Engineer: The target is acyl carrier protein from Tautonia: MRDPQLFDAVCALIRSVVKLDPSVPIAPESTLVDDLGVDSLDLVSVFLEVQDAFGVVVDEEDLNGIVSVADLVAYVEGRRASQAA

The starting antibody Fv, numbered sequentially along each chain, is: VH: EVQLQESGPSLVKPSQTLSLTCSVTGDSITSGIWSWIRKFPGNKLEYMGYIKYDGSTGYHPSLKSRISITRDTSKNQYYLQLNSVTTEDTATYYCASGRRPVWGAGTTVTVSS VL: DIVLTQSPATLSVTPGDSVSLSCRASQSILSYLHWYQQKSHESPRLLIKYATTLDSGIPSRFSGSGSGTDFTLSINSVETEDFGMYFCQQALALLKTFGGGTKLEIK

Predicted complex (target, then binder):
Amino acid sequence: MRDPQLFDAVCALIRSVVKLDPSVPIAPESTLVDDLGVDSLDLVSVFLEVQDAFGVVVDEEDLNGIVSVADLVAYVEGRRASQAA
Amino acid sequence: EVQLQESGPSLVKPSQTLSLTCSVTGDSITSGIWSWIRKFPGNKLEYMGYIKYDGSTGYHPSLKSRISITRDTSKNQYYLQLNSVTTEDTATYYCASGRRPVWGAGTTVTVSS
Amino acid sequence: DIVLTQSPATLSVTPGDSVSLSCRASQSILSYLHWYQQKSHESPRLLIKYATTLDSGIPSRFSGSGSGTDFTLSINSVETEDFGMYFCQQALALLKTFGGGTKLEIK
């Protein structure tokens, strides 16, 4: 039941990388590249920051399915759940 | 609904500057990524460049010396300026949003003396 | 620079045939690939976004697959309105690139 807090934390992390105007909303369906302007170098930084901030290990092959903020949040949730099990 | 509409001259003489306007309704150009794309007479597409929500730009390397993309956020418009045109710049020019994505209807520009 | 290579350059088919069009990227673009259809004198029409997601209003006979470097657009039972040009576009880099296109034509 960390989904609402995790979503907010992921959004805060993304805003710190891309200098998004505070008035621009981030929605679960927002795409990292074309909605939020995360370039390919910034994508790497976001994934590394996610590892550090949330204590998860990000597998490079799993990144193929991560396009939106919701995808990223779901990935972190899944990694936390499998580590806890 | 997001709509994009190109406007500008249909005929430009060689060595002049091509200037086009993209008028955007239904979304703000202060969010997302906004692009210029052209289609040549051989049906090849070229991504010319973009302007981001923060005003920063990126350009196709072959155009970098002659292209400028700018905006006016109060009009919700962004602009293409292509300097020193030649007949090889004859194309249909589109503006497009990265969101969804959505394309304008396009405007055909002929470069001819 | 991310290069997209589309094959075949031309595909001649009879209505009712099923076809697959290939797009290969010079480096991994994850699932960041869009497919467009373009008919003569029209703007490009988005078919598939992010490799597999069918755009709203696109017939279900279109489907996309692949990730990384190898991508496929499939058309099940081609209809007469499907003839035209098909382009792939990478959407990972902010500076986008297009493939050279595949022409789908009537045999």

Analyst: Every structure and binding change here is a computer prediction, not a measurement.

Engineer: What would you expect from heavy S31R together with heavy G98R?

Analyst: Weaker binding, most likely. Heavy Ser31 rests against target Val24, and heavy Gly98 grazes target Asp34. With two long, positive arginines in their place, the complex cannot be modelled reliably, and neither mutation can be singled out. The starting design remains the incumbent.

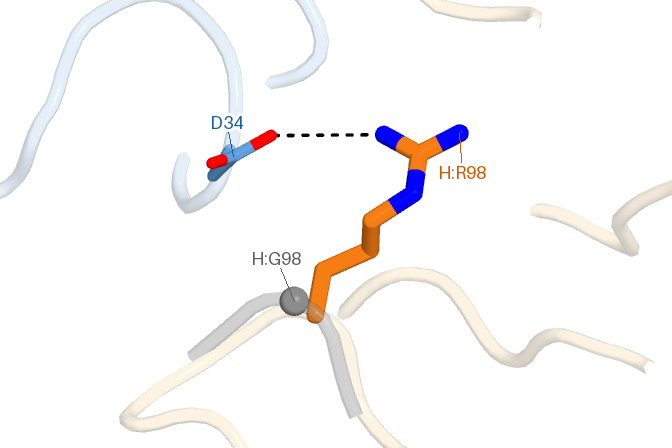
Heavy G98R beside target Asp34, with the old residue in gray, the new one in orange and the target in blue. In every panel, a dashed line is a polar contact in that particular model; a bond that most other predictions lack is treated as absent in the text.

Engineer: Does light Y50K with light L94F reduce affinity?

Analyst: Yes, predicted affinity drops sharply. Light Tyr50 lies against target Thr31 and Val67, and light Leu94 against target Gly37 and Asp39. The variant has no dependable binding position. Lysine may replace the ring's packing poorly, or phenylalanine may crowd the target loop.

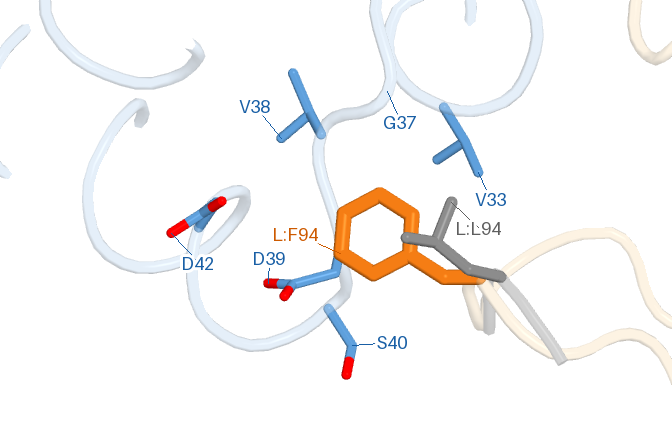
Light L94F, laid onto the earlier design's pose, near target Gly37, Val38 and Asp39.

Engineer: Does light Y50H alone bind more tightly than the incumbent?

Analyst: No, it is predicted to bind far less tightly. Histidine keeps a ring but is smaller and more polar, which may weaken packing on target Thr31 and Val67 in this setting. Its placement is too uncertain to confirm that.

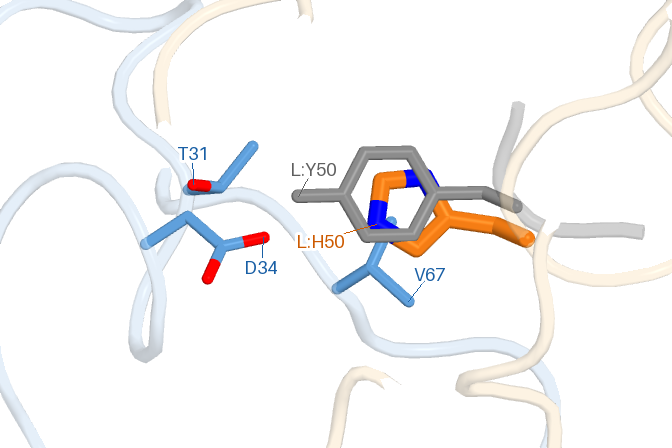
Light Y50H with target Thr31, Asp34 and Val67.

Engineer: Is light K96R favourable or unfavourable for binding?

Analyst: Unfavourable, as modelled. Light Lys96 in CDR-L3 forms a salt bridge with target Asp34. Arginine keeps the positive charge, yet no clear pose emerges, so the contacts don't explain the loss.

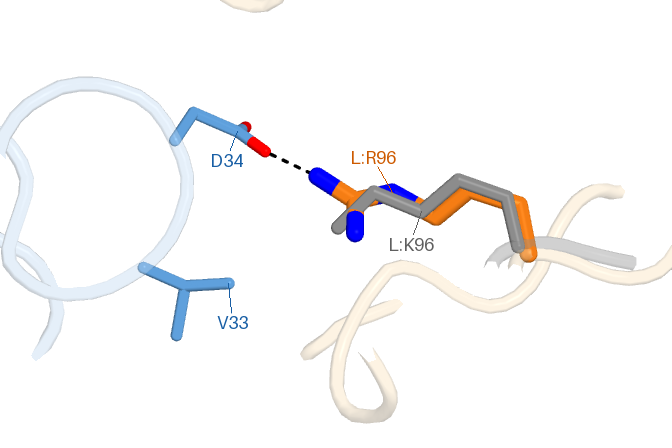
Light K96R beside target Val33 and Asp34.

Engineer: With heavy G98M, is binding tightened or loosened?

Analyst: Tightened, according to the prediction, and this design becomes the incumbent. Glycine at this CDR-H3 position hardly reaches target Asp34, whereas methionine packs against it. A flexible, uncharged side chain plausibly fills space that glycine leaves empty.

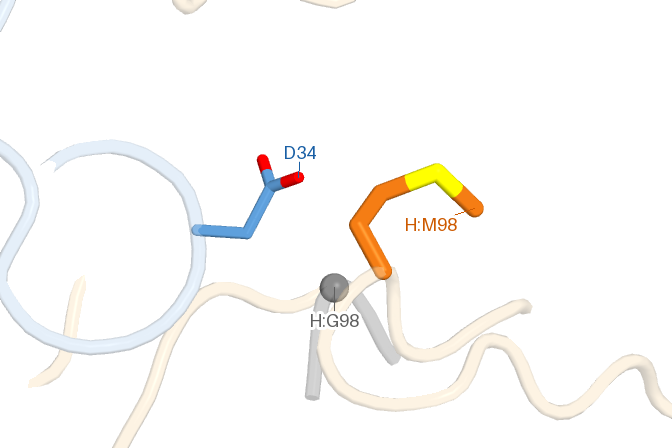
Heavy G98M next to target Asp34.

Engineer: Describe the change in predicted affinity from light Y32L.

Analyst: It falls steeply. Light Tyr32 in CDR-L1 presses on target Val33 and Val67 and hydrogen-bonds to the backbone of target Ile66. Leucine is hydrophobic but has neither the flat ring nor the hydroxyl, which may be why the variant finds no convincing fit.

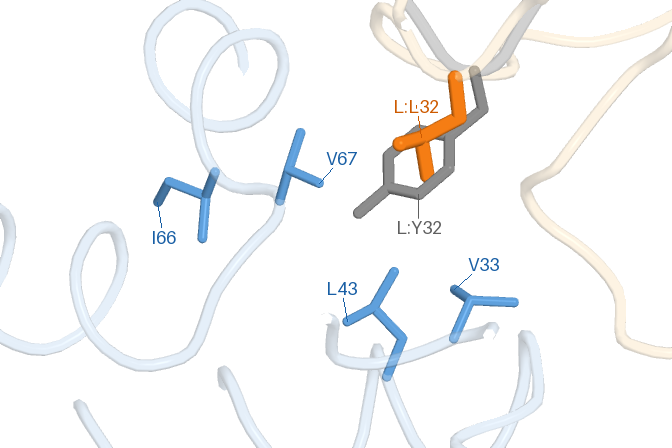
Light Y32L among target Val33, Leu43, Ile66 and Val67.

Engineer: What would you expect from light Y50L?

Analyst: Expect much weaker binding. In the incumbent, light Tyr50 in CDR-L2 leans on target Val67. With leucine the docking is uncertain, suggesting that hydrophobicity alone is not enough and that a ring's shape matters.

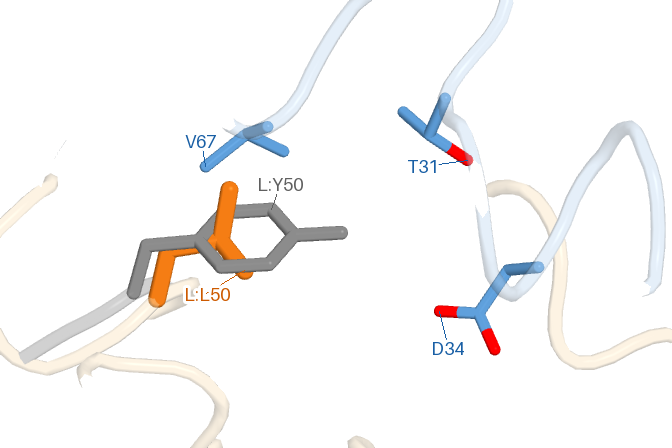
Light Y50L facing target Thr31, Asp34 and Val67.

Engineer: Does light Y50M reduce affinity?

Analyst: Yes, computed affinity decreases greatly. Methionine could in principle bend to cover target Val67 as tyrosine does, but no trustworthy complex results. Flexibility seems no substitute for a ring, and the incumbent still carries only heavy G98M.

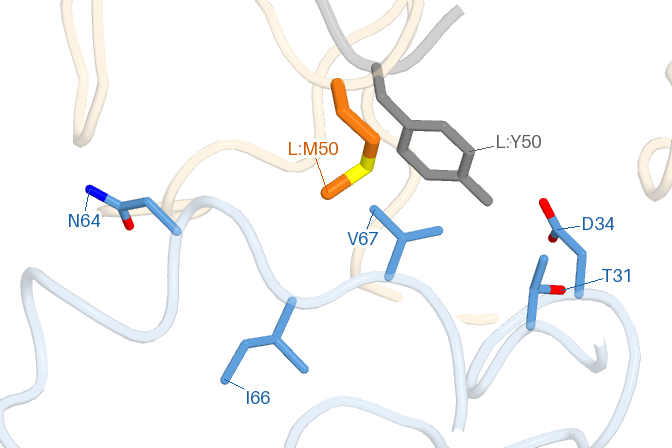
Light Y50M near target Thr31, Asp34, Asn64, Ile66 and Val67.

Engineer: Does a design combining light Y50H and light K96R bind more tightly than the incumbent?

Analyst: Yes, more tightly in the prediction, so both are carried forward. Light His50 contacts target Thr31 as well as Val67, and light Arg96 keeps the salt bridge to target Asp34. The unchanged light His34 gains a hydrogen bond to that same aspartate. Meanwhile heavy Ile33 stops packing on target Asp34, and light Ser31 on target Asn64.

Each mutation loses on its own in the starting design. Here they have each other and heavy Met98, so the gain may reflect a joint rearrangement around target Asp34, though which partnership matters is unresolved.

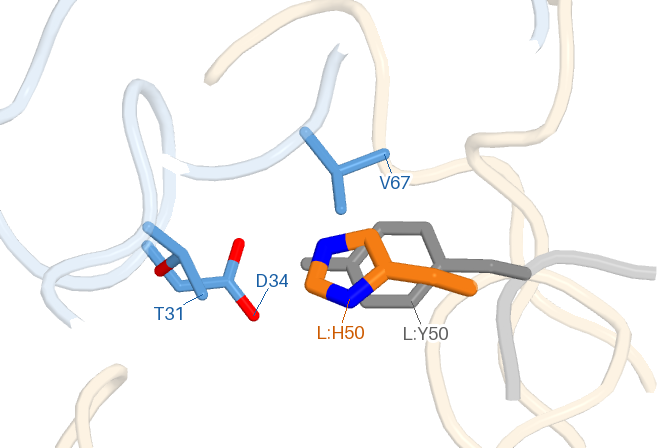
Light Y50H alongside target Thr31, Asp34 and Val67.

Engineer: State whether heavy M98I with light A91Y is favourable or unfavourable.

Analyst: Strongly unfavourable for predicted binding. Heavy Met98 sits against target Asp34, and light Ala91 just brushes target Val33 and Asp34. The variant cannot be placed with confidence. Tyrosine may be too large for the alanine's space, or branched isoleucine may fit worse than methionine.

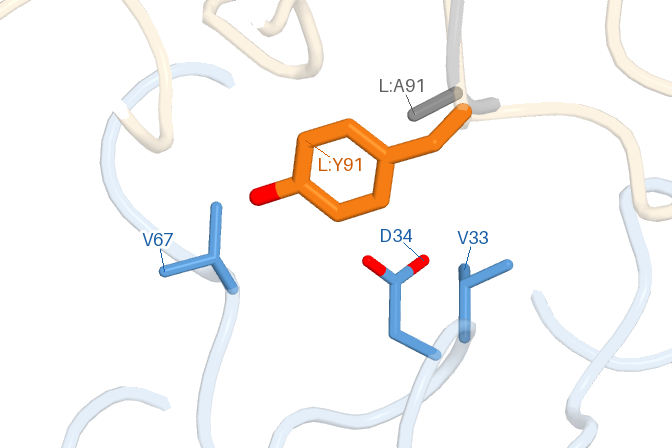
Light A91Y, laid onto the earlier design's pose, with target Val33, Asp34 and Val67.

Engineer: With heavy Y53T and light L94V, is binding tightened or loosened?

Analyst: Loosened a great deal, by the look of the model. Heavy Tyr53 in CDR-H2 packs against target Leu20 and Leu36 and hydrogen-bonds to the latter's backbone, while threonine only skims target Asp21. Light Leu94 covers target Gly37 and Asp39, while valine keeps just Asp39. Both replacements seem too short, although their shares of the loss cannot be separated.

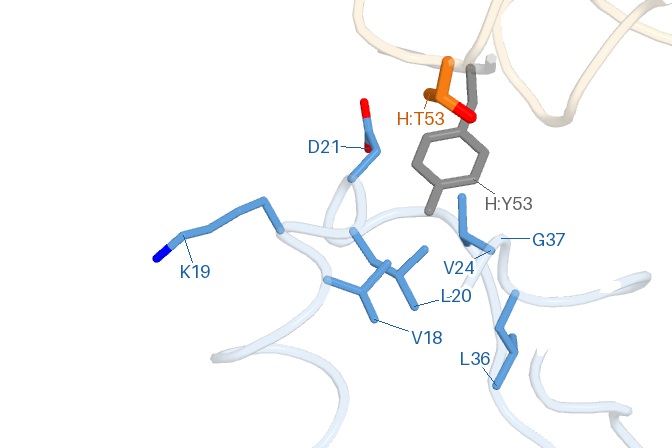
Heavy Y53T near target Leu20, Asp21 and Leu36.

Engineer: How does predicted affinity change with light A93G?

Analyst: It rises, making this the incumbent. Light Ala93 in CDR-L3 has no consistent target contact, and glycine touches target Val33, Asp39 and Ser40 only lightly. Next door, however, the backbone of light Leu94 gains a hydrogen bond to target Asp39. Removing the methyl group probably lets the loop adjust enough to form it.

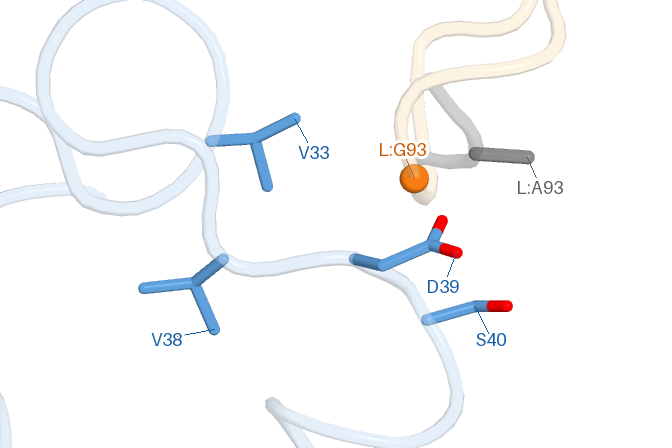
Light A93G with target Val33, Val38, Asp39 and Ser40.

Engineer: What would you expect if heavy Y53L and light A91L were applied?

Analyst: Expect far weaker binding. Heavy Tyr53 meets target Leu20 and bonds to the backbone of target Leu36, and a leucine side chain cannot hydrogen-bond. The other leucine adds bulk where light Ala91 approaches target Val33 and Asp34. Either could account for the lack of a well-defined complex.

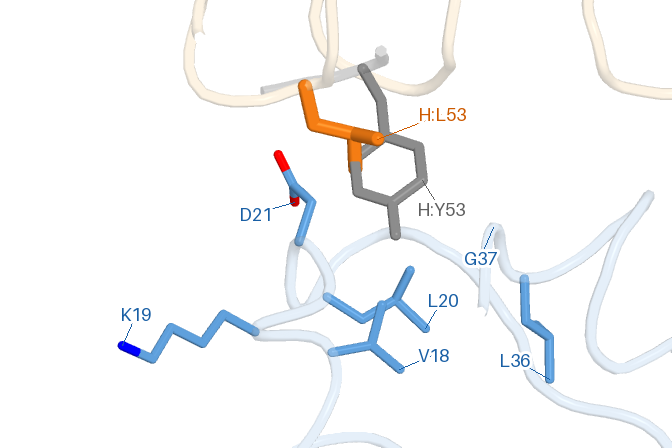
Heavy Y53L beside target Val18, Leu20 and Leu36.

Engineer: Does heavy M98R with light R96K reduce affinity?

Analyst: Yes, modelled affinity decreases sharply. Both incumbent residues engage target Asp34, heavy Met98 by packing and light Arg96 by a salt bridge, and the variant's pose is unresolved. Arginine at heavy 98 might crowd a second positive charge into the site, or lysine might suit the His50 light chain less well. Neither is kept.

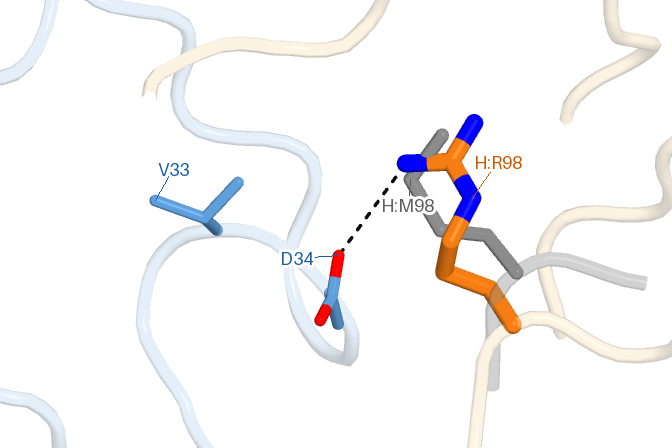
Heavy M98R near target Val33 and Asp34.

Engineer: Does the light L30S design bind more tightly than the incumbent?

Analyst: No, far less tightly, as computed. Light Leu30 in CDR-L1 rests on target Leu63 and Asn64. With serine, the antibody adopts a different pose, in which that residue hydrogen-bonds to target Asp8. The leucine's nonpolar contact probably helps anchor the original orientation.

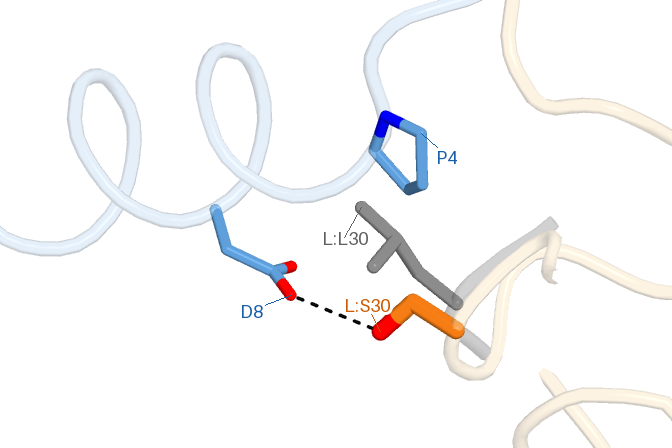
Light L30S, with the old binder laid onto the new pose, near target Pro4 and Asp8.

Engineer: Which design is best overall?

Analyst: The one carrying heavy G98M and light Y50H, A93G and K96R. Its interface is confidently modelled, and its predicted binding is far better than the starting design's.

Its sequence is: VH: EVQLQESGPSLVKPSQTLSLTCSVTGDSITSGIWSWIRKFPGNKLEYMGYIKYDGSTGYHPSLKSRISITRDTSKNQYYLQLNSVTTEDTATYYCASMRRPVWGAGTTVTVSS VL: DIVLTQSPATLSVTPGDSVSLSCRASQSILSYLHWYQQKSHESPRLLIKHATTLDSGIPSRFSGSGSGTDFTLSINSVETEDFGMYFCQQALGLLRTFGGGTKLEIK

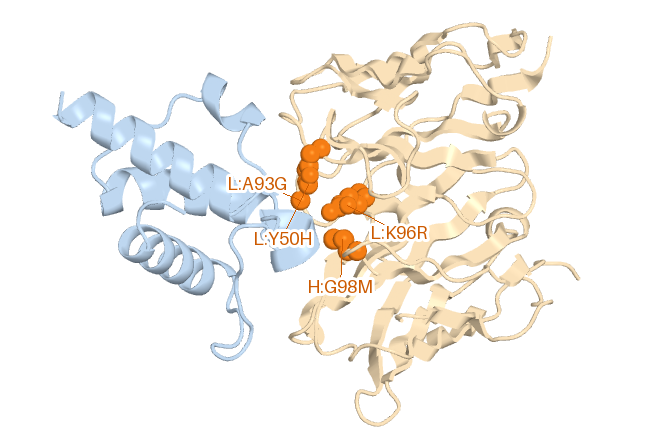
The whole final complex, with the target pale blue, the binder pale orange and the side chains that differ from the start as orange spheres.

Engineer: What does this target want from a binder?

Analyst: The predictions favour surrounding target Asp34 with a salt bridge from light Arg96, a hydrogen bond from light His34 and uncharged packing from heavy Met98. They favour rings against target Val67: tyrosine at light 32, and histidine at light 50 when light Arg96 and heavy Met98 accompany it. Around that core, they support light Leu30 on target Leu63, heavy Tyr53 reaching target Leu20 and Leu36, and light Gly93 beside light Leu94, which meets target Gly37 and Asp39.

They disfavour replacing the light 32 and 50 rings with open chains, or shrinking light Leu30 to serine. Bulk at light 91, arginine or isoleucine at heavy 98, and substitutions at heavy 53 or light 94 also look risky, though that evidence comes only from paired mutations.